The target is PTS sugar transporter subunit IIA from Clostridia.

Target sequence: MAGIQLHTDADLVEVSLEAETSEQVIRELGKRVLAKGYIDEEFIENLLAREKEFPTGLETVYPIAIPHVGGHCHKSFLAVAVLKKPVTFMAMEGTGKELDVRCVFLFGITDPQHQVEVLKKFIFAFREEENLKKIHEATEKNEILNILKTLLDDGLVVDNVVKEAKC

Starting nanobody, numbered sequentially along the chain: QVQLVESGGALVQPGGSLRLSCAASGFTVRYEPMRWYRQAPGKEREWVAGMNLDGLLLSYEDSVKGRFTISRDDARNTVYLQMNSLKPEDTAVYYCNVWYGGNYWGQGTQVTVSS

Structure prediction before any mutation:
Amino acid sequence: MAGIQLHTDADLVEVSLEAETSEQVIRELGKRVLAKGYIDEEFIENLLAREKEFPTGLETVYPIAIPHVGGHCHKSFLAVAVLKKPVTFMAMEGTGKELDVRCVFLFGITDPQHQVEVLKKFIFAFREEENLKKIHEATEKNEILNILKTLLDDGLVVDNVVKEAKC
Amino acid sequence: QVQLVESGGALVQPGGSLRLSCAASGFTVRYEPMRWYRQAPGKEREWVAGMNLDGLLLSYEDSVKGRFTISRDDARNTVYLQMNSLKPEDTAVYYCNVWYGGNYWGQGTQVTVSS
């Protein structure tokens, strides 16, 4: 990850998101990132436009989607959703192949020259079935955060750690 | 300021080869998803080949697999489509396409495969 750091926290992770469409998934995660001040609203609209024309579905052992777009990103970040039910995303190939996606990794990078390196490491980490299985089976946000920290190591910063409900 | 300029289209005989170029400016081709499309007369534009993830993901439409190869030259900021074993049904205007803050197309280059 050569000095590239994605910021995340419990607010940017969902263990069981209910959505019917890829647009709903992107908007829901995008709203959370917007609330953190890491992007502006144009990022979300550009992301939706890009996903329509240049989809990000990846046909791994467990299909995933990695929505991303350049510009209007003020802090590099990672937002993650495990979906309660599969949602259709289109494969990165231009063939129009539909994928039943359960895990969505939405990210933004402030420096587009580093985006490719982050994407490569991300894809290599999630080519292993076991890594995606652990994320898919997680029941707590902190479980997902711990798995991601292990996989991405110094490429991930978990900000503003929120203690689980002790009230 | 994003511009894509295709070149290299020509008339070739069946079984011939041709290399198309897409010279890009206003962005770096290495870092963006790049695609080739084609449009035959009276038909819809169809996807032919794509390069994503710094060349880690290369993809081809079924009818061109094994015959066409997408590549790039980072120093010239140019994407190529090497077309071998050309057939009459490959006759079309070929376009390159990129996403960079928007969806951009070149003006196209004509490939004609005819005896």

All structures and binding effects here are computational predictions, with no experimental measurement behind them.

If L53G is made, binding to the target is likely to be far poorer. In the starting design, which is the first reference, binder Leu53 in CDR2 rests against the target's Met92, Leu119 and Ile123. With glycine there, the nanobody can no longer be placed reliably. Removing the side chain probably leaves this hydrophobic patch uncovered and may also loosen the loop.

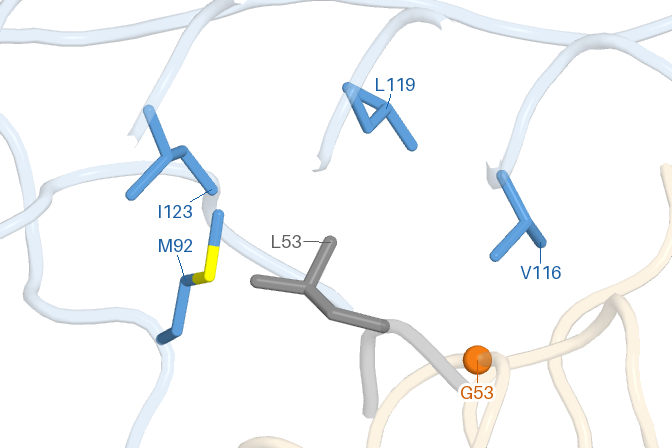
L53G laid onto the earlier pose near target Met92, Leu119 and Ile123, with the old side chain gray, the new residue orange and the target's residues blue. In every panel, a dashed line is a polar contact in that particular model; only those that persist from model to model count as bonds in the text.

Y31L in the binder is likely on par with the reference. Tyr31 in CDR1 lies against target Gln113 and Val116. Leucine keeps only Gln113, while binder Asn52 picks up contact with target Met92. The aromatic ring seems dispensable, but replacing it brings no advantage, so tyrosine stays.

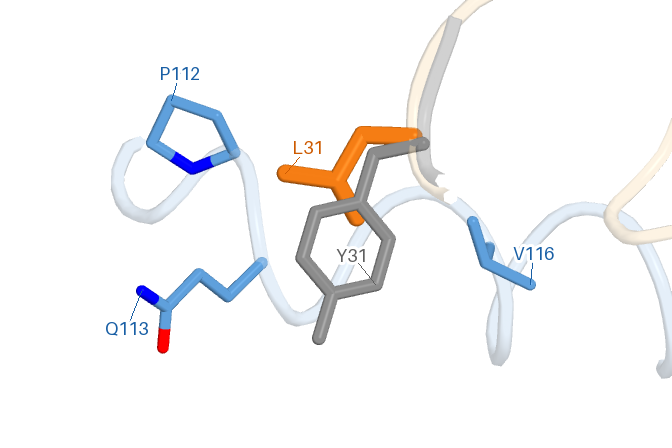
Y31L with target Pro112, Gln113 and Val116.

For the R35N variant, the predicted verdict is strongly detrimental. Binder Arg35 in CDR1 donates a hydrogen bond to the backbone of target Glu53 and leans on Phe54. The variant yields no trustworthy model of the complex. Asparagine can also donate hydrogen bonds, but it is probably too short to reach that backbone.

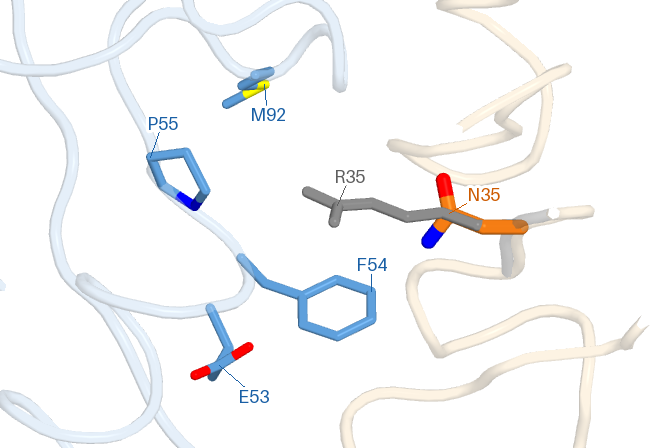
R35N laid onto the earlier pose, with target Glu53, Phe54, Pro55 and Met92.

Carrying G101N, the binder is predicted to bind better than the reference. Gly101 in CDR3 has no consistent contact with the target, and the asparagine only grazes target Gly70. So light a touch does not explain the gain, although a residue less flexible than glycine might steady the loop. This variant becomes the reference.

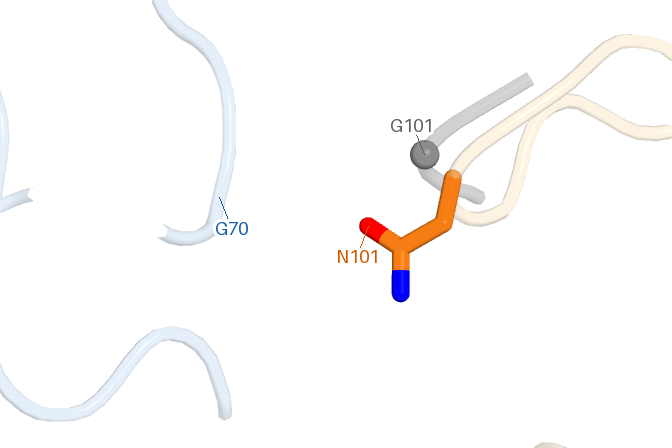
G101N with target Gly70.

Introduced into the new reference, P33L produces a large predicted loss in binding. Binder Pro33 in CDR1 sits against target Phe54, and with leucine no dependable binding arrangement emerges. Both side chains are nonpolar, so shape is the likelier issue. Proline is compact and restrains the backbone, whereas leucine projects further and may crowd the target.

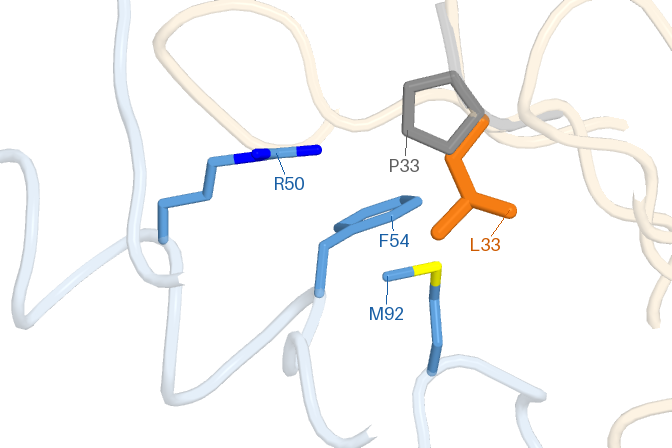
P33L laid onto the earlier pose, with target Arg50, Phe54 and Met92.

If N52D is made, binding is likely to be far better. Binder Asn52 in CDR2 only brushes target Met92. Aspartate is nearly the same size but negatively charged, and it forms a salt bridge with target Arg50 and a hydrogen bond with His68.

The surrounding contacts shift too. Binder Leu53 leaves target Leu119 and gains His68 and Phe107, and the framework residue Trp47 reaches target Glu93. Binder Asp54 loses its contact with target Lys120, salt bridge included. The new polar pairings appear to be worth more than what is given up, and N52D joins G101N in the reference.

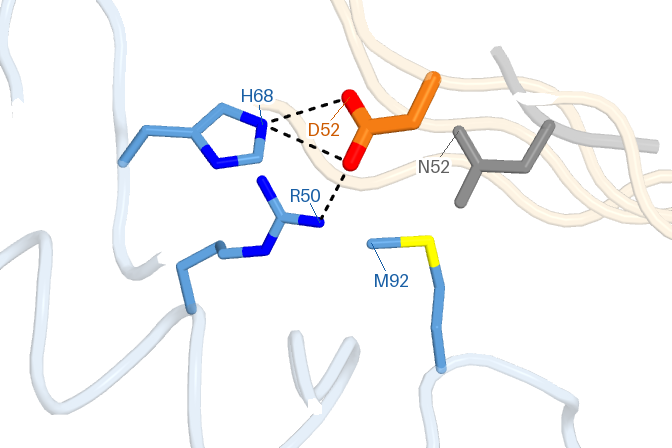
N52D with target Arg50, His68 and Met92.

S59L in the binder likely improves on the reference. Ser59 in CDR2 makes only glancing contact with target Glu93, while leucine settles against both Met92 and Glu93. Its larger nonpolar surface plausibly suits the methionine and the carbon stretch of the glutamate. Elsewhere, binder Asp52 meets target Met92, Leu53 reaches Ile66, and Asp54 gains a hydrogen bond to Gln115. The swap is carried forward.

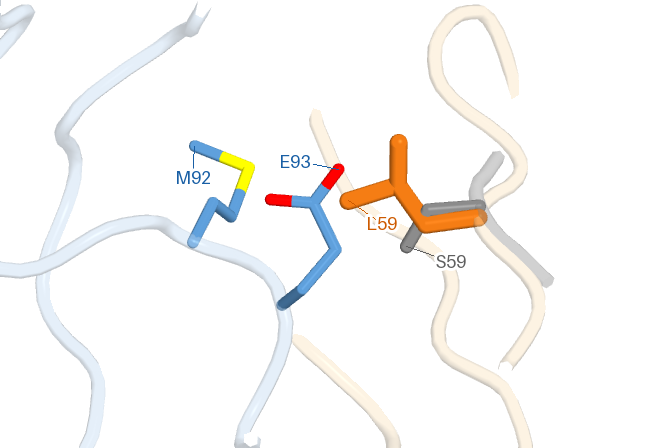
S59L with target Met92 and Glu93.

The Y31H variant comes out as inconsequential for predicted binding. Binder Tyr31 now lies against target Pro112 and Gln113. Histidine retains only Pro112, and binder Asp54 adds close contact with target Gln115. As with leucine earlier, giving up a contact costs little, which suggests a tolerant position. The reference keeps its tyrosine.

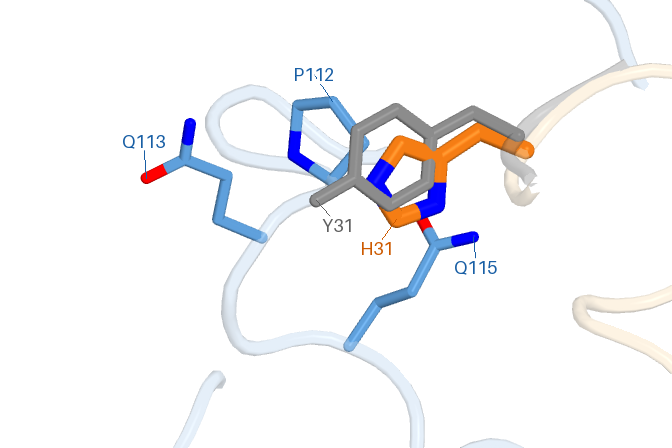
Y31H with target Pro112, Gln113 and Gln115.

Carrying L59K, the binder is expected to bind far worse than the reference. Lysine forms a salt bridge with target Glu93 but gives up leucine's contact with Met92, and the hydrogen bond from binder Asp54 to target Gln115 disappears. Nonpolar cover for Met92 seems to matter more here than pairing charges. Desolvating a lysine is costly, which may be why the salt bridge does not compensate.

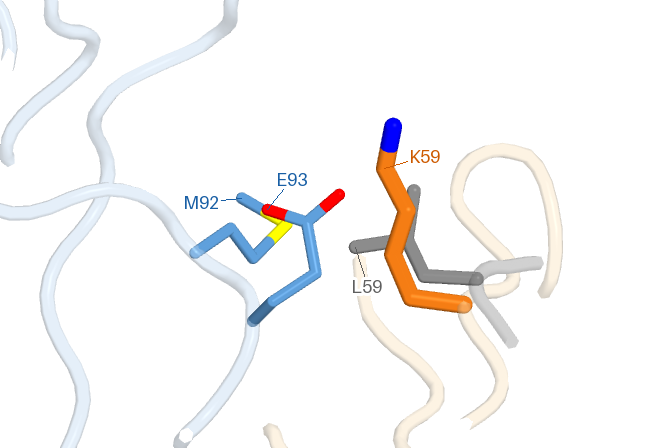
L59K with target Met92 and Glu93.

Introduced into the reference, N101H produces no net change in predicted binding. Binder Asn101 skims target Asn46 and Gly70, and histidine does the same. This fits the idea that the earlier gain owes more to replacing glycine than to a specific interaction, though it does not prove it. Asparagine is retained.

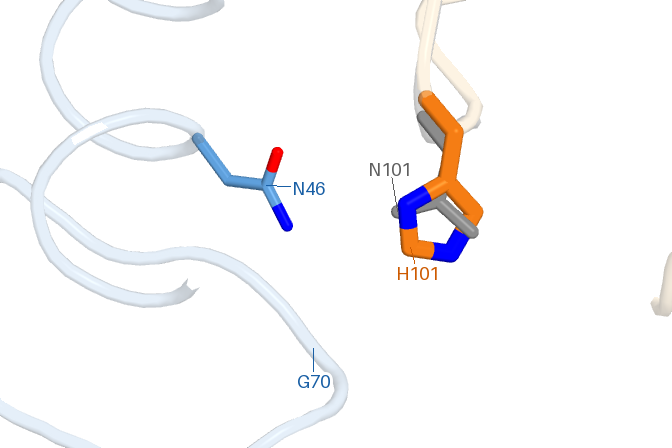
N101H with target Asn46 and Gly70.

If R35A is made, binding is likely to be much poorer. In the current reference, binder Arg35 hydrogen-bonds to the backbone at both Glu53 and Met92 of the target and lies against Phe54. Alanine still touches Phe54 but cannot make those bonds. CDR2 suffers as well: Asp52 loses target Met92, Leu53 loses Ile66, and Asp54 loses its bond to Gln115. Together with the asparagine result, this suggests that arginine's reach and hydrogen-bond donors help hold the wider interface in position.

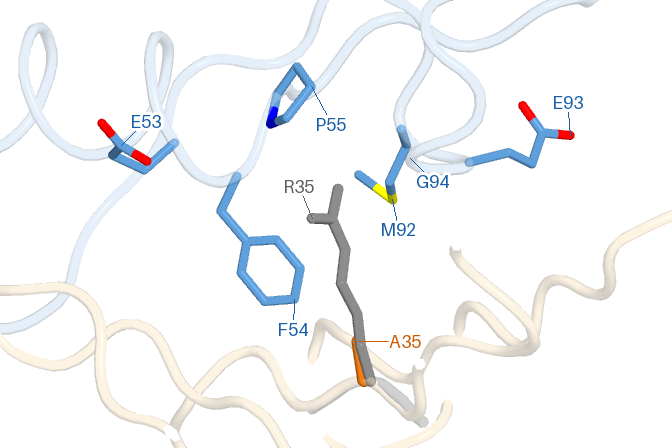
R35A with target Glu53, Phe54 and Met92.

P33L in the binder, now alongside Asp52 and Leu59, is again likely far poorer than the reference. Pro33 here nestles against target Arg50 as well as Phe54, and leucine once more leaves the placement of the nanobody uncertain. The CDR2 improvements do not rescue the swap, consistent with a local need for proline's size or rigidity.

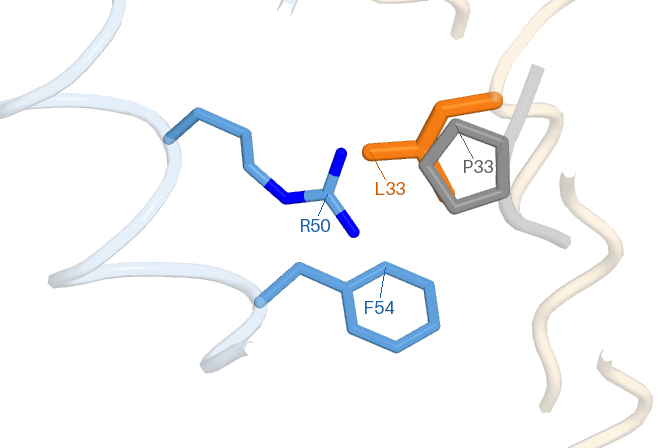
P33L with target Arg50 and Phe54.

For the R30K variant, the computed verdict is neutral. Binder Arg30 in CDR1 just reaches target Val116, and lysine makes no lasting contact. The swap preserves the positive charge at a position that seems to contribute little directly. Arginine stays.

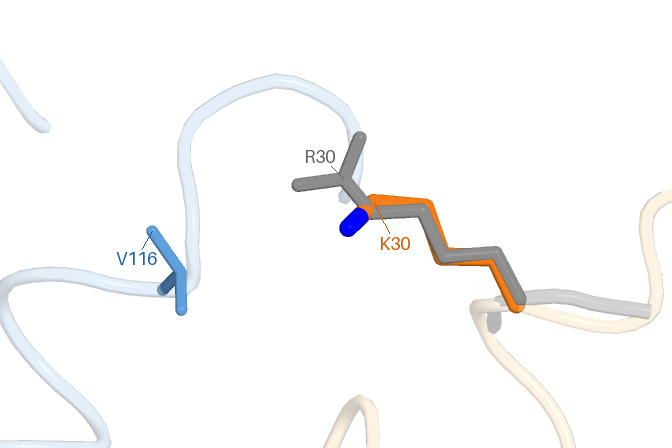
R30K with target Val116.

Carrying D52R, the binder is predicted to bind far worse than the reference. Binder Asp52 pairs with target Arg50, hydrogen-bonds to His68 and touches Met92, whereas the arginine variant has no convincing bound arrangement. A bulky positive side chain would face the target's own arginine, so repulsion and crowding are both plausible. The predicted order here, aspartate above asparagine and arginine, points to a small acid.

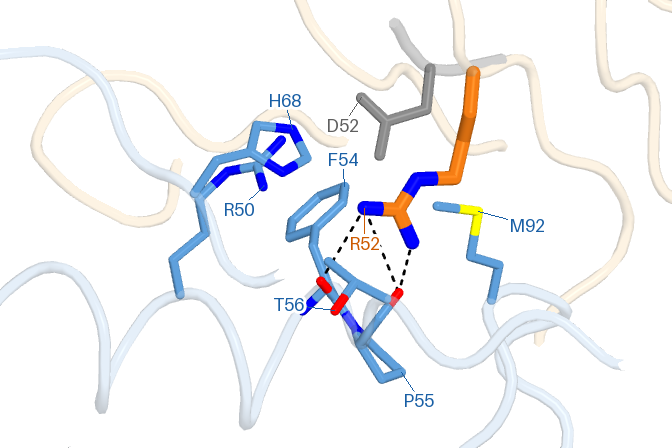
D52R with target Arg50, His68 and Met92.

Introduced into the reference, L53Q produces a large expected loss in binding. Binder Leu53 is tucked against target Ile66, His68 and Ile123, and with glutamine the complex cannot be modelled with any assurance. Glutamine supplies similar bulk but brings a polar amide into largely nonpolar surroundings. Since glycine also fares badly, the site appears to need both volume and hydrophobic character.

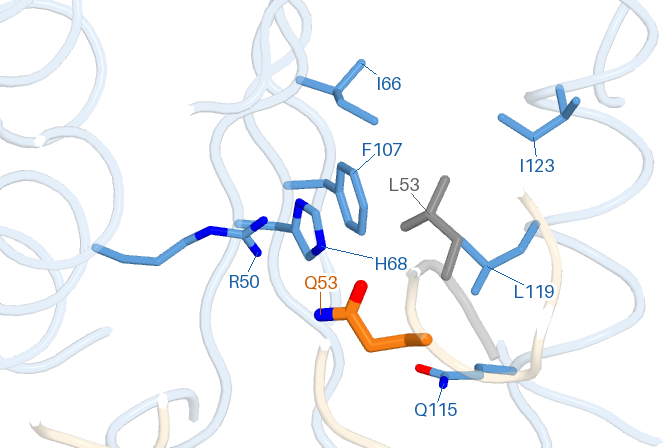
L53Q laid onto the earlier pose, with target Ile66, His68, Phe107 and Ile123.

The best design overall carries G101N, N52D and S59L. It is predicted to bind far better than the starting nanobody, and its interface is modelled with confidence.

Final sequence: QVQLVESGGALVQPGGSLRLSCAASGFTVRYEPMRWYRQAPGKEREWVAGMDLDGLLLLYEDSVKGRFTISRDDARNTVYLQMNSLKPEDTAVYYCNVWYNGNYWGQGTQVTVSS

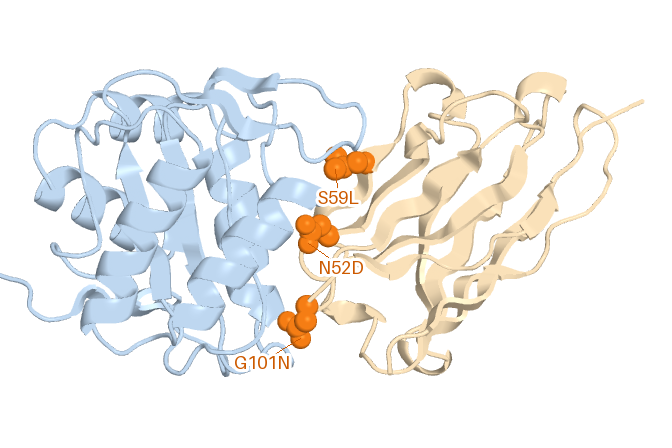
The final complex, with the target pale blue, the binder pale orange and the side chains that differ from the start as orange spheres.

Against this target, the predictions favor a small acid at binder position 52, facing target Arg50 and His68, with hydrophobic side chains nearby: leucine at 53 for Ile66 and Ile123, and leucine at 59 for Met92 and Glu93. In CDR1 they favor a compact proline at 33 against target Arg50 and Phe54, and a long arginine at 35 that reaches the backbone of Glu53 and Met92.

Other binder residues contribute contacts but are not varied, so their needs are less certain. These include Trp47 along target Glu93 to Thr95, Asp54 at Gln115, Leu56 and Leu57 around Leu119 and Ile123, and Asn97, Trp99 and Asn103 around Glu53 and Phe54. Binder positions 30 and 31 tolerate the swaps tried, and at 101 asparagine is preferred to glycine, with histidine about equal to asparagine.

The predictions argue against shortening Arg35, replacing Pro33 with a bulkier residue, and stripping the side chain from position 53 or making it polar. They also disfavor a long positive side chain at 52 or 59, even where it can form a salt bridge, as lysine does at 59.